Client: The site on DddL, a putative dimethylsulfoniopropionate lyase from Cereibacter sphaeroides, mixes positive and negative charges with a few greasy side chains. How does an antibody Fv make up for stripping water from such a surface?

The target is: MHSLSERVEQLRLNDCPDWLYLLHEFDALYRQGSDGGSRPIRTHRKRVRDSLALIVEANPAVNDRPPEVKPVTAHLGRALDLGERGAVQGMSRALARVAGRLTWEYGYEKVPKALARKYAYCEILGPRGPICAERLILGFVLFAPSTTYPQHSHKDIEESYISVAGAWSENDAAVHAPGSLILNRPGLEHRITTGDLSPCLLAYAWTGSEERLNQPGMKLSSPRKARIEKGI

The starting Fv is: VH: EVQLVQSGAEVKKPGESLKISCKASGYSFTSYWINWVRQMPGKGLEWMGRIYPGDSDTNYAGKFKDQVTISADKSISTAYLQWSSLKASDTAMYYCARLYDSWGYFDYWGQGTLVTVSS VL: DIQMTQSPSSLSASVGDRVTITCRASQDISNYLNWYQQKPGKAPKLLIYDASNLETGVPSRFSGSGSGTDFTFTISSLQPEDIATYYCQQYDNLPLTFGQGTKVEIK

Modelled complex:
């Protein structure tokens, strides 16, 4: 080990080829189907790609976070295996190269205790790093099989999910295949339900104002979540 | 088809109250921010503030905070801009505009309401 | 507040001329900038969003570029119907702010 290298210059994205490779796979994931879909979806895809391109060009800081696991992360290996056999295998390979470095957490929201064993997410790029950014958040969420997760859109944030592995549905609608993008529309109730046989791994992106994305712990206006938090 | 239809022109005296309206149709009123933009005679556009009708959350530009009130009535899909005491300097064209998504640009504008305040 | 400074305040050009308007932000706003056209007596109309994206139905002679603090709006070949005032507007932070406008006229 180089003792002088431990008095470390700030790591930058260009010094981190595995992180850079993962971001290239995010760009590819959001480029897929860019000529199709509704105008809100096409606009969102372009915002994510344009924002990511500007961030990558700026060679941002990379601040390693201590690896952290959650009960659901026991499913990560299976999810990655499934993803390598699917339509978005490049993303699964890229994520596998950094899998041991991920910080899995419950994030900006209070989590209902019933869900704590069934899901977690990790931020890849955003205000909390490891790849630092202020105008875009990218990451992954992992669900156990047979999970129902209520979520609510935020009035100042666009949020999207793209399946990397596993089957899921939104609001009990049609099952989404890997590579499909779902945009969380403002003010609409959203509920994610995963299939019974396999875990589900989603890539996510948040776009919004810098002020909004930098305020960790933003409250959700869900009466159901509020009652759960109060009732005990 | 999305439409924002504003109330008609107003002629008022200083000190009078006024409430102008912006009626929305063709979309989910509670799911988009409605913004108010002032244009003084011969001048440019100024953002005054906005409301999210779904929860009545508001934001104001500093110069308009405490000078006007922005509100909405979800039951009739209508947003309002209100003065408790008009000044001659409030003479302007006032537009309502819808914010495209959660965050972005103004995709639909009302036709404008001309407010004239003179003694 | 983020100040948006447009240049020039007004201009006159001939039909077919290339017209360029600049907009400078007082701080980095990434590409979170829109361009609007306002014809006399009318509400503003969106032409370009996120610095460079052409709104549906807007003629291809209109374009935009830039990021950070310096932005450019271009009409490649001015037409008689392009007589209007053009505004840049940032949406990176509240309050939302407009440039002071650029009036474009035909010689």

Consultant: Generally by pairing charges, replacing hydrogen bonds and covering exposed hydrocarbon. All structures and outcomes here are computed predictions, not laboratory measurements. H: and L: mark the binder's heavy and light chains, target residues have no prefix, and numbering runs sequentially along each chain. Each trial is compared with the baseline, the best design so far. Initially that is the starting Fv, which has no reliable placement on the target.

Client: What comes of H:S102→Y with H:W103→G in CDR-H3?

Consultant: The pair scores as poorly as the baseline and is dropped. Shifting the aromatic bulk along the loop yields no dependable pose, so there are no contacts to interpret.

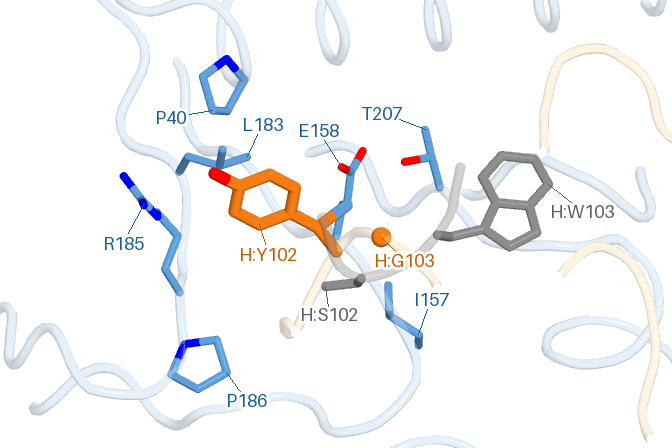
H:S102→Y and H:W103→G near target I157, E158 and P186, with old side chains gray, new ones orange and target residues blue. The close-ups each come from a single predicted structure, whose polar contacts are dashed; the text counts only contacts that most of the models share.

Client: And L:N31→Y in CDR-L1 with L:L94→Y in CDR-L3?

Consultant: Predicted binding is just as poor. Even with the added rings, the Fv's placement is uncertain, and the baseline stays.

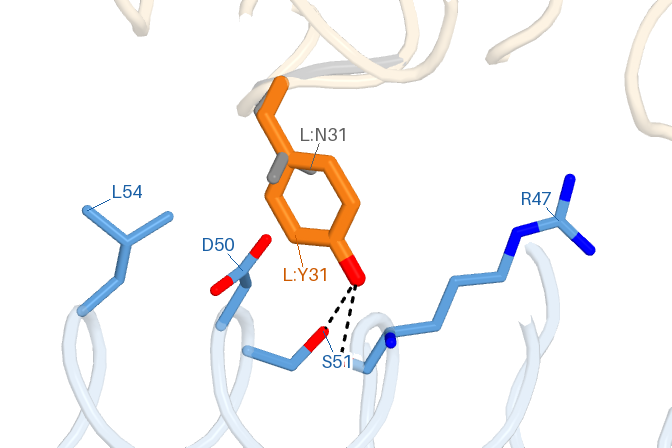
L:N31→Y near target R47, D50, S51 and L54, with the old binder laid onto the new pose.

Client: Suppose L:N31→Y comes with L:L94→R and L:L96→Y?

Consultant: That is predicted to bind far more tightly and becomes the baseline. A credible pose appears, with L:Y31 lying against the target helix at R47, D50, S51 and L54 and hydrogen-bonding to S51 and the R47 backbone. L:R94 only grazes E211, and L:Y96 has no lasting contact. Tyrosine seems suited to this partly polar, partly greasy patch, but it was insufficient in the previous trial, so the credit goes to the combination.

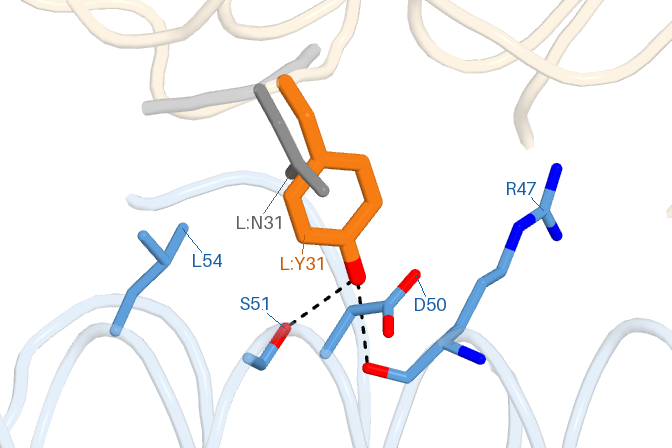
L:N31→Y beside target R47, D50, S51 and L54.

Client: How about H:S31→Y in CDR-H1, L:Y31→N, and L:D50→E in CDR-L2?

Consultant: It underperforms in silico and is set aside. H:Y31 adds G187 to the existing P186 contact, and L:E50 keeps the salt bridge to R47. However, L:N31 touches only L54, and H:W103 loses I157 and a hydrogen bond to the T207 backbone. The reduced helix coverage is a plausible cause.

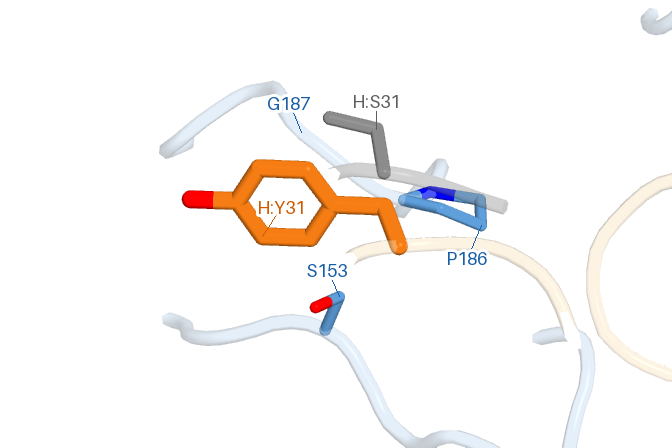
H:S31→Y with target S153, P186 and G187.

Client: What if L:Y31→N is paired with L:L96→W?

Consultant: This is predicted to impair binding severely, so the baseline stands. The tyrosine that lay along the helix is gone, and no trustworthy pose remains. The bulkier L:W96 may share the blame.

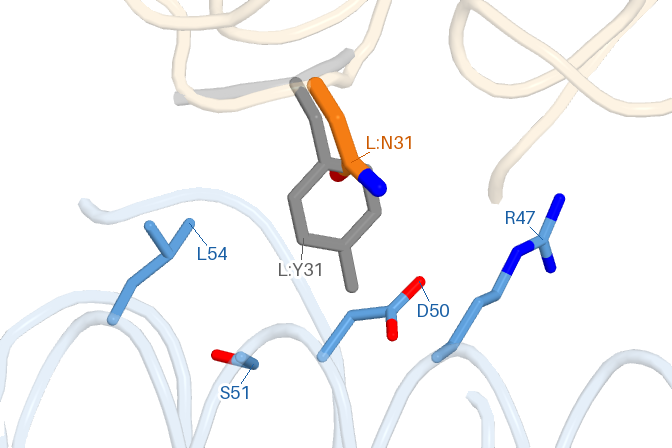
L:Y31→N near target R47, D50, S51 and L54.

Client: Back in CDR-H3, what do H:D101→H and H:G104→S do?

Consultant: They score below the baseline and are not kept. Locally they look attractive: H:H101 replaces a like-charge approach to E158 with a hydrogen bond, and H:S104 hydrogen-bonds to R47, which glycine hardly reached. But H:W103 loses I157, and L:Y32 loses its hydrogen bond to S51. Those losses may outweigh the gains.

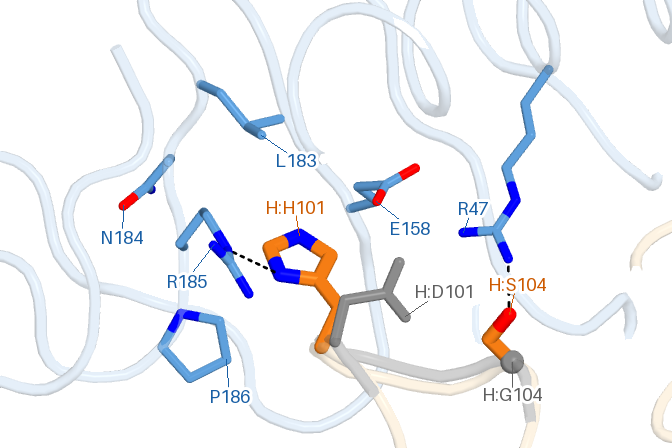
H:D101→H and H:G104→S with target R47, E158, L183, R185 and P186.

Client: What about H:S102→Q with L:S30→W?

Consultant: The pair is predicted to improve binding greatly and gives the new baseline. L:S30 touched only R135, whereas L:W30 also covers S51, L54 and I55, plausibly burying the helix's exposed hydrocarbon. H:Q102 trades serine's hydrogen bonds to the H154 and I157 backbone for one to the D156 backbone, and reaches P186. This trial alone cannot apportion the gain.

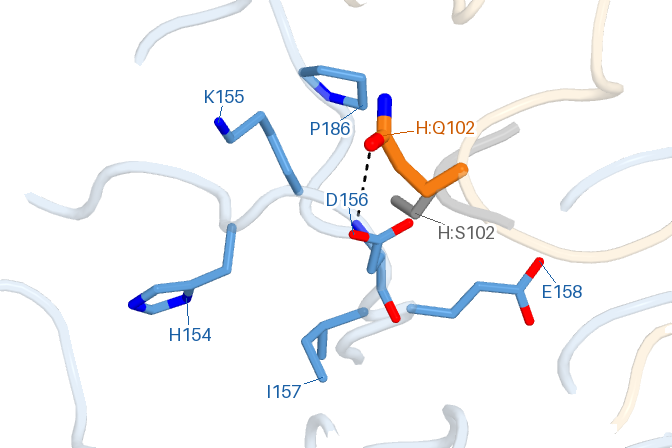
H:S102→Q among target H154, D156, I157 and P186.

Client: And L:W30→Y alone?

Consultant: It scores about level with the baseline, which keeps tryptophan. Tyrosine covers the same S51, L54, I55 and R135, suggesting that either broad ring serves.

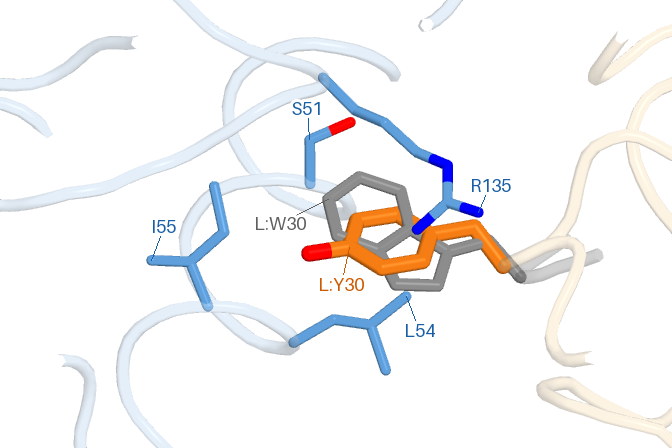
L:W30→Y against target S51, L54, I55 and R135.

Client: How do H:Q102→D, H:G104→S and L:Y96→W fare together?

Consultant: That design is predicted to bind far more weakly and is discarded. H:D102 keeps the hydrogen bond to the D156 backbone but puts an acid beside an acid, and H:W33 loses its hold on D156. H:S104 bonds to R47, while L:W96, like the tyrosine, makes no stable contact. Charge repulsion is one possible reason, and an indirect effect of L:W96 is another.

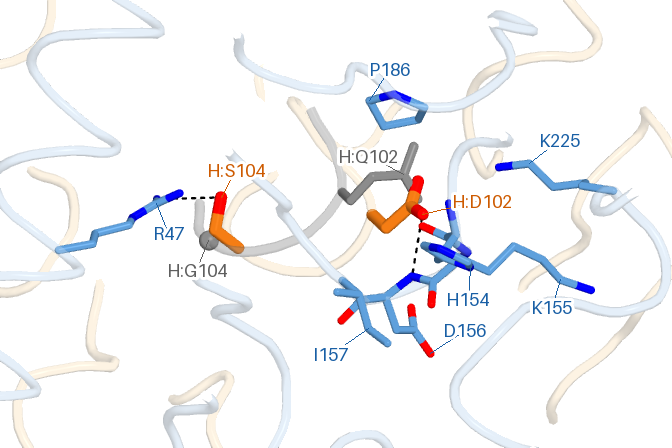
H:Q102→D and H:G104→S near target R47, K155, D156 and P186.

Client: What follows from H:Q102→Y, L:W30→S and L:Y31→N?

Consultant: They score far below the baseline, which is retained. The Fv can no longer be placed with confidence. Removing both CDR-L1 rings probably costs it the helix, though tyrosine at H:102 may also fit poorly.

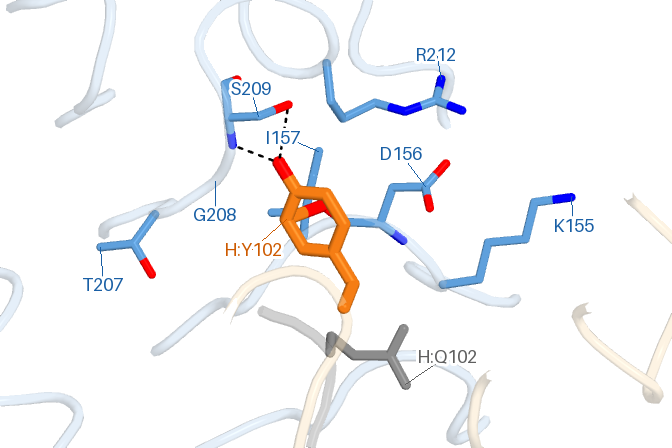
H:Q102→Y with target K155, D156, I157 and G208.

Client: And H:Y100→W with H:Y108→S, both in CDR-H3?

Consultant: This outperforms the baseline in silico, and both edits carry forward. H:Y100 merely brushed R39, P40 and T43, whereas the larger H:W100 rests on P40 and T43. Neither residue at H:108 makes a persistent contact. The indole's reach is the likelier explanation, though it is not tested alone.

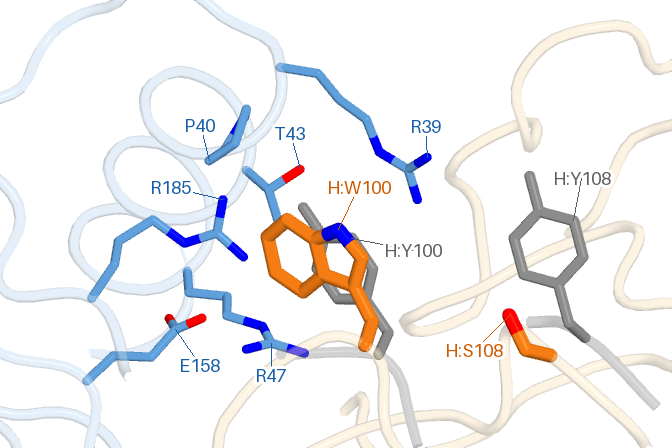
H:Y100→W and H:Y108→S with target R39, P40 and T43.

Client: What about H:Q102→N, H:S108→Y and L:W30→S?

Consultant: Much weaker binding is predicted, so none is adopted. L:S30 keeps R135 but gives up S51, L54 and I55. H:N102 still meets K155, D156 and P186, while H:W33 loses D156 and H:Y32 loses P186. Uncovering the helix probably contributes, alongside those losses on the target's loops.

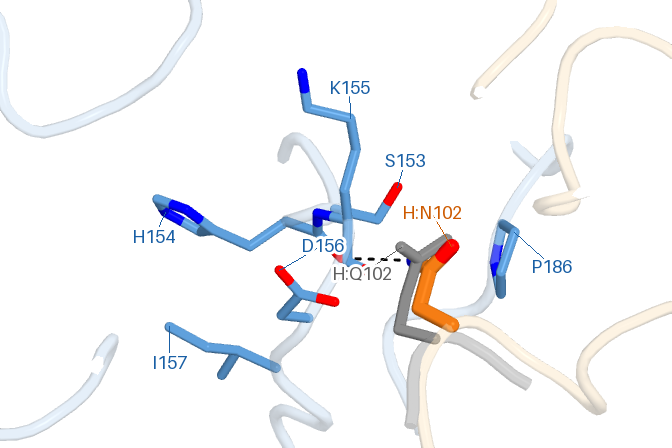
H:Q102→N beside target H154, K155, D156 and P186.

Client: What does H:Q102→A do by itself?

Consultant: Predicted binding is essentially unchanged, and glutamine stays. Where glutamine lay against H154, K155, D156 and P186, alanine touches I157 and bonds to D156 backbone to backbone. The long side chain thus seems dispensable, which points to L:W30 as the main source of their earlier joint gain.

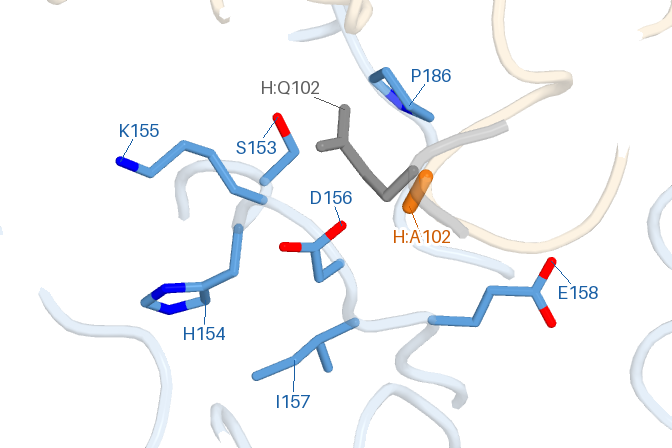
H:Q102→A among target H154, D156, I157 and P186.

Client: And H:G104→S by itself?

Consultant: It scores about the same, so the baseline keeps glycine. Serine turns a glancing contact with R47 into a hydrogen bond, but H:W100 loses T43 and H:S31 loses P186, perhaps cancelling the benefit. The earlier setbacks involving this edit therefore more likely came from its companions.

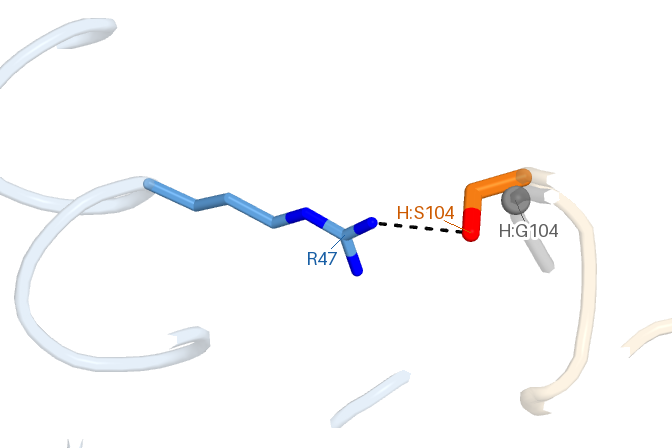
H:G104→S next to target R47.

Client: Which design is best overall?

Consultant: The one carrying H:Y100→W, H:S102→Q, H:Y108→S, L:S30→W, L:N31→Y, L:L94→R and L:L96→Y. It has a confidently modelled interface and is predicted to bind far more tightly than the start.

Its sequence is: VH: EVQLVQSGAEVKKPGESLKISCKASGYSFTSYWINWVRQMPGKGLEWMGRIYPGDSDTNYAGKFKDQVTISADKSISTAYLQWSSLKASDTAMYYCARLWDQWGYFDSWGQGTLVTVSS VL: DIQMTQSPSSLSASVGDRVTITCRASQDIWYYLNWYQQKPGKAPKLLIYDASNLETGVPSRFSGSGSGTDFTFTISSLQPEDIATYYCQQYDNRPYTFGQGTKVEIK

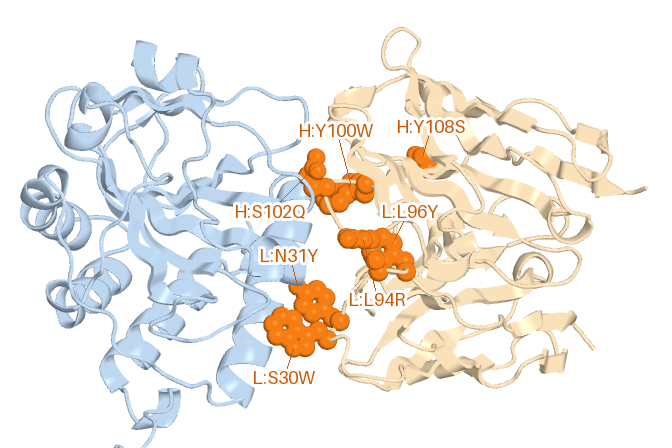
The final complex, with the target pale blue, the binder pale orange and side chains that differ from the start as orange spheres.

Client: So what does this target want from a binder?

Consultant: The predictions favor aromatic rings on its helical surface: tryptophan or tyrosine at L:30 over L54 and I55, tyrosine at L:31 bonding to S51 and the R47 backbone, and probably tryptophan at H:100 on P40 and T43.

Complementary charges surround these in the model, although their individual worth is untested. H:D55 and H:D57 meet K155, H:R50 meets D156, L:D50 meets R47, L:E55 meets R39, L:D92 meets R135, and L:R94 meets E211. H:W33 and H:W103 lie against D156, while H:102 accepts glutamine or alanine.

The predictions disfavor small polar residues at L:30 and L:31. Less certainly, they disfavor an acid at H:102, histidine at H:101 and tryptophan at L:96, all seen only alongside other edits. They also argue against adding a hydrogen bond at the expense of existing packing.